Q: An aspartate lies among hydrophobic residues on a strand of our target, a phage head-tail joining protein from Paracoccaceae.

The target sequence is: MAQTQGAPLSRGKELLIRDRLVTFERRAETGRNALNEPTFTWAEIGRSWGAVENLGAQEQVALQTEGMVAAVRVLVLDTPLARSVSLVDRIRVLGETWDLVGRGPHAVRRGIFAFTAARASPGVAP

The starting nanobody is: DVQLVESGGGLVQPGGSLRLSCAASESLLNFPIMAWYRQGPGEQRELVAVIFLSGSTKYADSVKGRFTISRDNAKNMVYLLMSNLRPEDTAVYYCNRFGGDPWGQGTQVTVSS

How does the binder meet that aspartate?

A: Binder S54 and S56 both hydrogen-bond to it, target D99, while binder F52 rests against it and target V101. Numbering is sequential along each chain, not an antibody scheme. Every structure and effect here comes from computational prediction, not measurement.

Q: The first trial is L53M+F98G+G99R. Binder L53 contacts target L87, binder F98 lies on target L63 and M68, and binder G99 has no steady partner. If built, would this variant be expected to beat the start at binding?

A: Most likely, yes, and it becomes the running best. M53 adds target V88, while G98 and R99 graze target E66. The pose shifts, bringing binder I33 onto target M68. Losing the bulky ring may let CDR3 resettle, but no single change can take the credit.

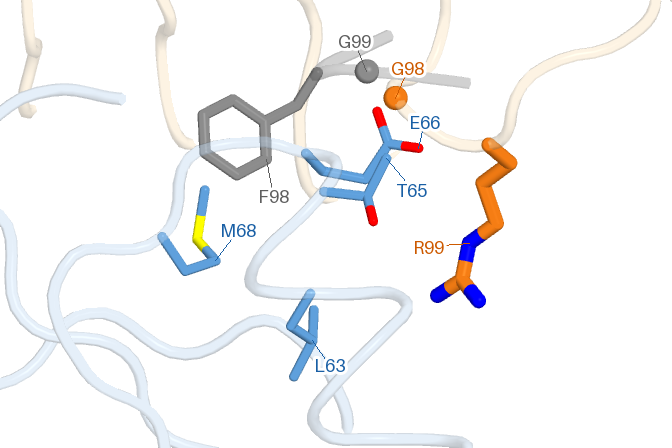
F98G+G99R near target L63, T65, E66 and M68, with old side chains gray, new ones orange and target residues blue. Dashes in these pictures mark polar contacts in a single prediction; only those that persist from model to model count as bonds in the text.

Q: In I33L+S54Q+R99E, binder I33 starts on target M68 and V101, S54 on target V88 and D99, and R99 just reaches target E66. Any binding benefit?

A: None. It's a large predicted liability, and no reliable pose emerges. Glutamine may be too long to keep serine's hydrogen bond, though either other change could contribute.

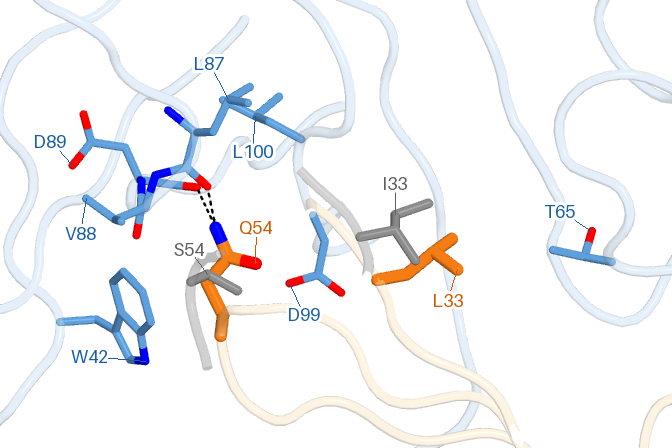
S54Q+I33L amid target W42, T65, V88 and D99.

Q: Binder P32 sits against target L87 and V101, and binder T57 has no lasting contact. If we make P32L+T57V, do we lose affinity?

A: Yes, predicted affinity falls sharply. The binder cannot be placed with confidence. Proline restricts the backbone, so replacing it may unsettle CDR1, but this pair doesn't isolate that effect.

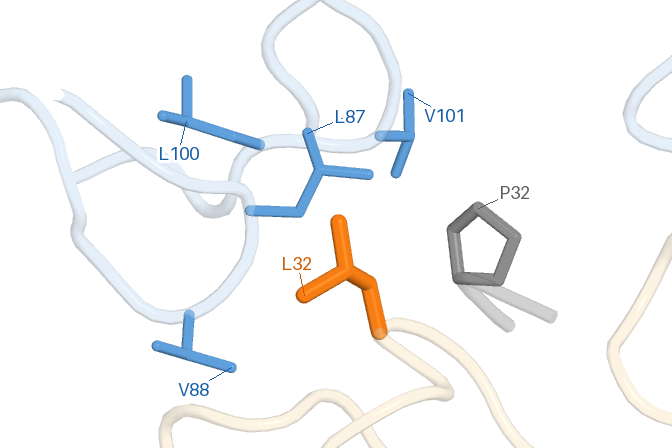
P32L beside target L87, V88, L100 and V101.

Q: Binder Y59 makes no consistent contact. Does the Y59R variant lose affinity for the target?

A: No, it is predicted to gain affinity, and the change is carried forward. R59 only brushes target M68, which is too little to explain the gain.

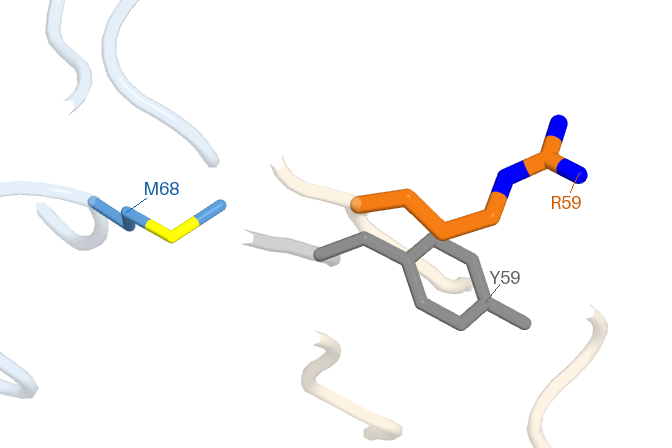
Y59R beside target M68.

Q: Binder S54 now has a backbone hydrogen bond with target R27 as well as its bond to D99. Is an S54T variant predicted to bind better than the running best?

A: No, it is expected to fall short. T54 keeps the bond to target D99 and presses on it and W42, and binder L47 gains a backbone bond with target E66. The bond to target R27 disappears, so the added methyl may nudge the loop in this setting.

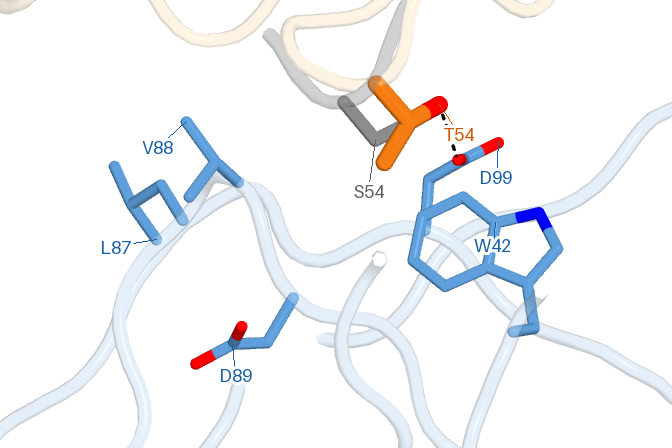
S54T among target W42, V88 and D99.

Q: Binder F52 nestles among target V69, D99, V101 and A118. Any binding benefit from F52H?

A: None. The predicted harm is severe, with no dependable pose. Histidine is smaller and more polar, which probably suits this largely hydrophobic patch poorly.

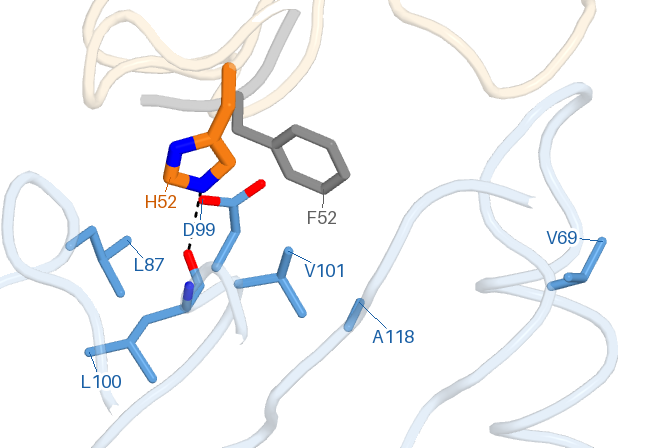
F52H facing target V69, D99, V101 and A118.

Q: Binder K58 lies along target M68 and A120. If we make K58V, do we lose affinity?

A: No, we are predicted to gain it, so V58 joins the running best. It keeps both partners, and binder A60 now meets target M68. A compact, uncharged side chain plausibly fits this nonpolar surface better than lysine does.

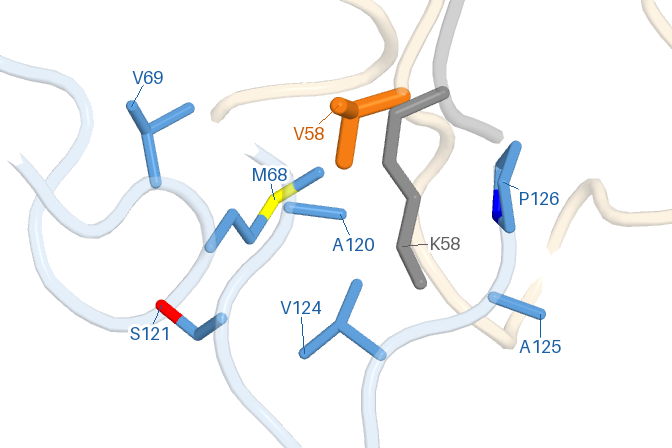
K58V near target M68, A120 and V124.

Q: Next is P32L alone, replacing the binder proline that leans on target L87 and V101. Does this variant lose affinity?

A: Yes, much of the modelled affinity is lost. L32 touches the same pair and binder R99 gains a backbone bond with target Q64, but binder M53 leaves target V88. Proline's shape or rigidity seems to matter beyond hydrophobic contact alone.

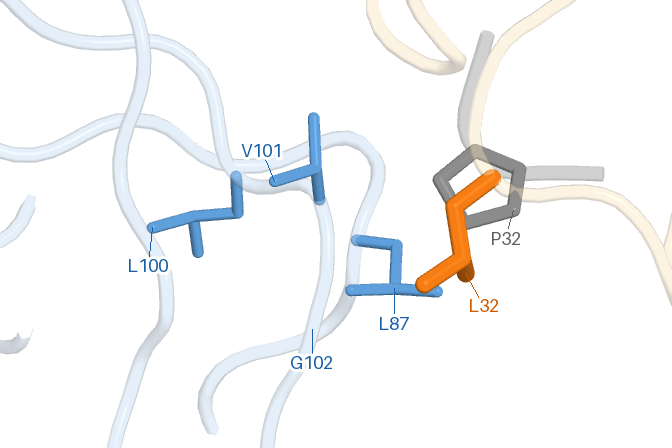
P32L against target L87, L100, V101 and G102.

Q: Binder G55 skims target R27, and binder S56 hydrogen-bonds to target D99. Assuming G55E+S56P were built, would it beat the running best?

A: Probably not; it is predicted to fall far short. Neither new residue holds a contact. Packing rearranges: despite some new contacts, binder F52, M53 and A60 lose target V101, L87 and M68, respectively. Removing a hydroxyl while stiffening the turn may distort CDR2.

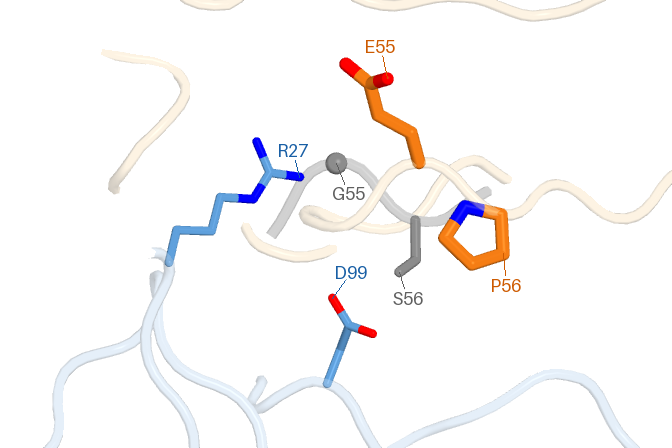
G55E+S56P near target R27 and D99.

Q: F52H comes up again, now with binder V58 present and F52 still on target V69, D99, V101 and A118. Any binding benefit?

A: None. It remains a major predicted liability, again without a trustworthy pose. The valine apparently cannot compensate for losing phenylalanine.

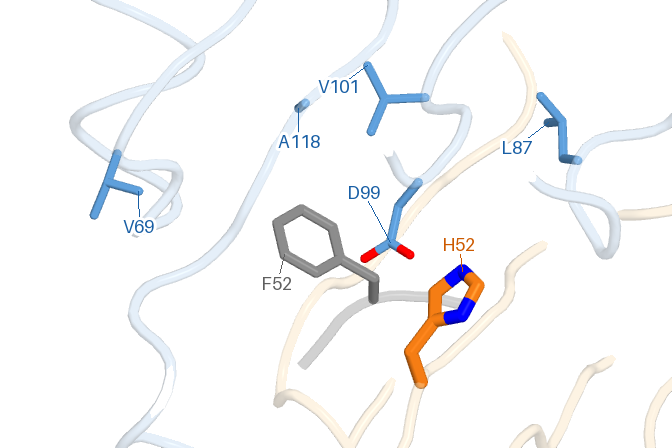
F52H among target V69, L87, D99, V101 and A118.

Q: If we make F52Y at that same patch, do we lose affinity?

A: Yes, computed affinity drops steeply. Y52 retains target D99, V101 and A118 but loses V69. Taken with histidine, this suggests the patch tolerates polar groups on the ring poorly.

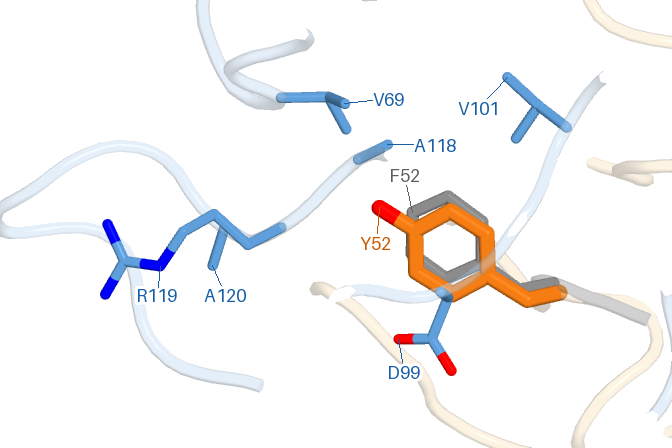
F52Y facing target V69, D99, V101 and A118.

Q: Binder T57 lightly touches target P126. Does the T57A variant lose affinity?

A: No, predicted affinity is about the same, and the running best stays. A57 has no steady partner, so that light touch likely contributes little.

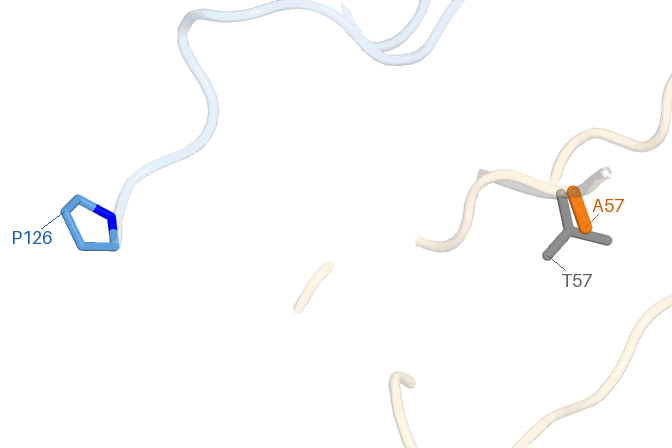
T57A beside target P126.

Q: Binder R99 rests on target A62. Would an R99K variant be expected to outdo the running best at binding?

A: Probably not; they'd be even, so arginine remains. K99 grazes target A62 and Q64. Both side chains are long and positive, which may make them interchangeable here.

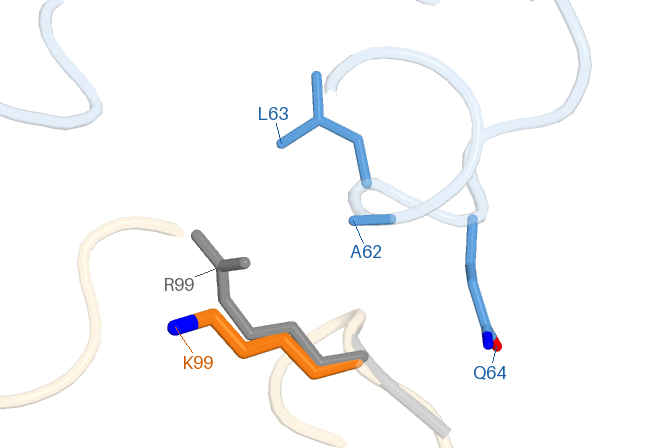
R99K near target A62, L63 and Q64.

Q: Binder M53 covers target L87 and V88, V58 covers target M68 and A120, and R99 meets target A62. Any binding benefit from M53L+V58N+R99D?

A: None. The predicted cost is large. L53 and N58 keep those partners, N58 adds a bond to the backbone of target S121, and binder D99 only brushes target A62 through Q64. Binder R59, A60 and K64 lose target P126, M68 and A125, respectively. Those losses may explain the drop, though the blame can't be divided.

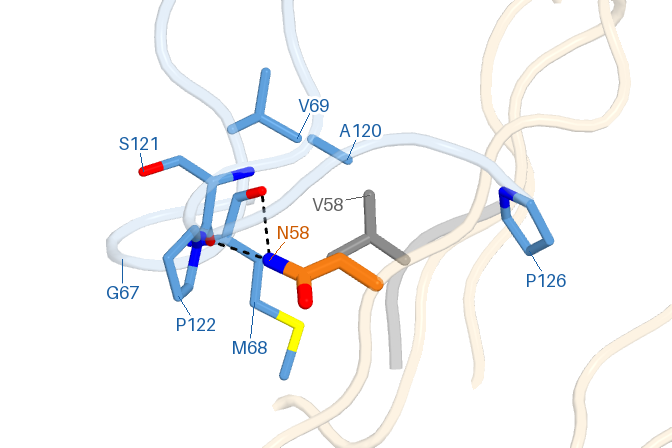
V58N near target M68, A120, S121 and P126.

Q: Binder V50 just reaches target T65, and S56 bonds to target D99. If we make V50I+S56T, do we lose affinity?

A: No, modelled affinity is kept, but the pair isn't adopted. I50 sits more fully on target T65, and T56 keeps the hydrogen bond while adding packing. There seems to be room for the extra carbons, with no net reward.

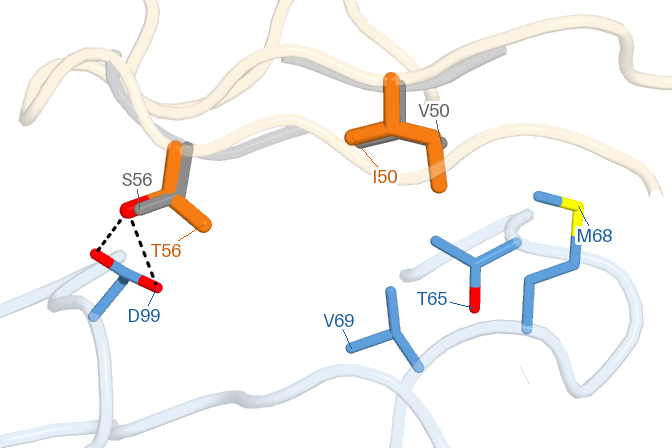
V50I+S56T with target T65, M68, V69 and D99.

Q: Binder I33 now only skims target L63, T65 and V101, while S54 bonds to target R27 and D99. Does the I33L+S54T variant lose affinity?

A: No, it gains predicted affinity and becomes the running best. L33 settles on target V101, and binder V50 meets target V69. T54 keeps both hydrogen bonds and packs against target W42 and D99. Since S54T alone does worse, either leucine supplies the gain or threonine depends on its surroundings, which now include binder L33 and V58.

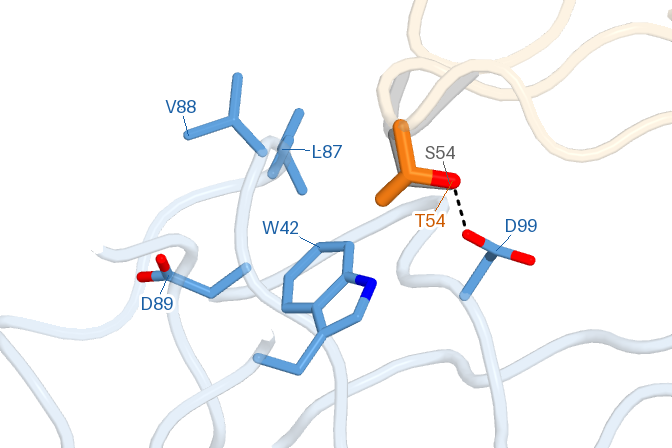
S54T beside target W42, L87, V88 and D99.

Q: T54R replaces that threonine, with its contacts to target R27, W42 and D99. If built, would it beat the running best?

A: Probably not; it is predicted to trail by a wide margin. R54 forms a salt bridge with target D99, but loses the bond to target R27 and approaches the positive target R90. Repulsion and bulk likely outweigh the new ion pair.

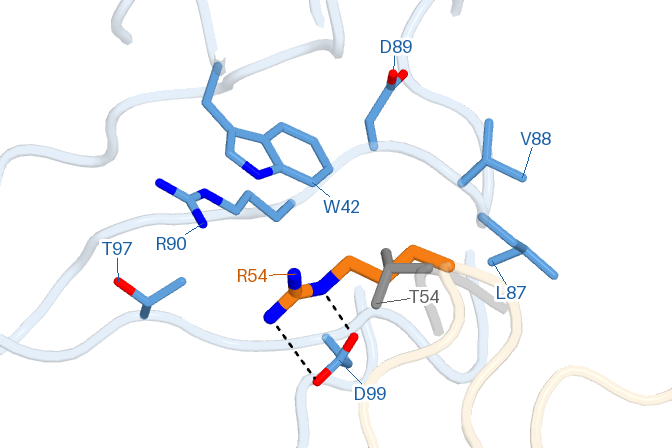
T54R among target W42, V88, R90 and D99.

Q: Binder M53 contacts target L87 and V88, S56 bonds to target D99, and V58 lies on target M68, A120 and V124. Any binding benefit from M53Y+S56A+V58N?

A: None. It's a heavy predicted liability. The pose shifts: Y53 turns to target R27, A56 cannot bond to target D99, and N58 keeps only target M68. Binder R59 and K64 release the target's tail. New hydrogen bonds form but apparently don't repay these losses, and no one change is isolated.

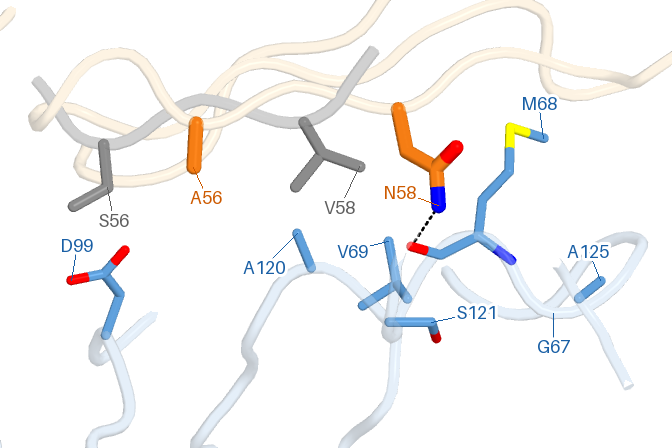
V58N+S56A near target M68, D99, A120 and A125.

Q: Which design is best overall?

A: The one carrying I33L+L53M+S54T+K58V+Y59R+F98G+G99R, which has a confidently modelled interface and is predicted to bind far better than the start.

Its sequence is: DVQLVESGGGLVQPGGSLRLSCAASESLLNFPLMAWYRQGPGEQRELVAVIFMTGSTVRADSVKGRFTISRDNAKNMVYLLMSNLRPEDTAVYYCNRGRGDPWGQGTQVTVSS

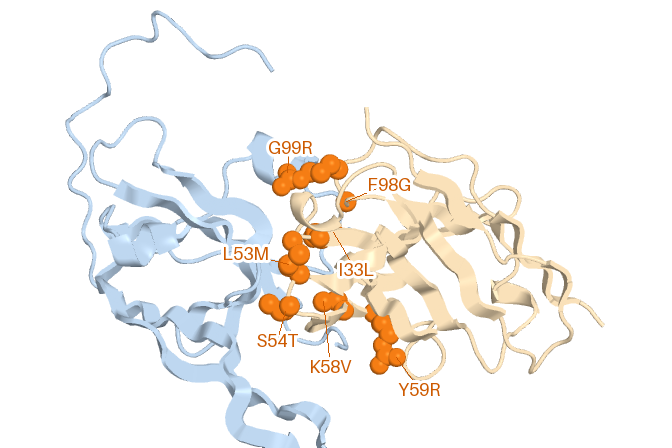
The whole final complex, with the target pale blue, the binder pale orange and side chains that differ from the start as orange spheres.

Q: What does this target want from a binder?

A: The predictions favor an interface centered on CDR2. That means phenylalanine at binder 52 against target V69, V101 and A118, and small hydroxyl side chains at binder 54 and 56 bonding to target D99. Around them, they favor proline at binder 32, with nonpolar residues at 33 and 53, covering target L87, V88 and V101. Valine suits binder 58, beside target M68, and arginine suits 59, which in the final complex bonds to the backbone of target A125 and P126.

They disfavor polar rings at binder 52, leucine at 32 and arginine at 54. Combinations that remove the hydroxyl at binder 56, or put asparagine at 58 or an acid at 99, also fare badly, though those changes never appear alone.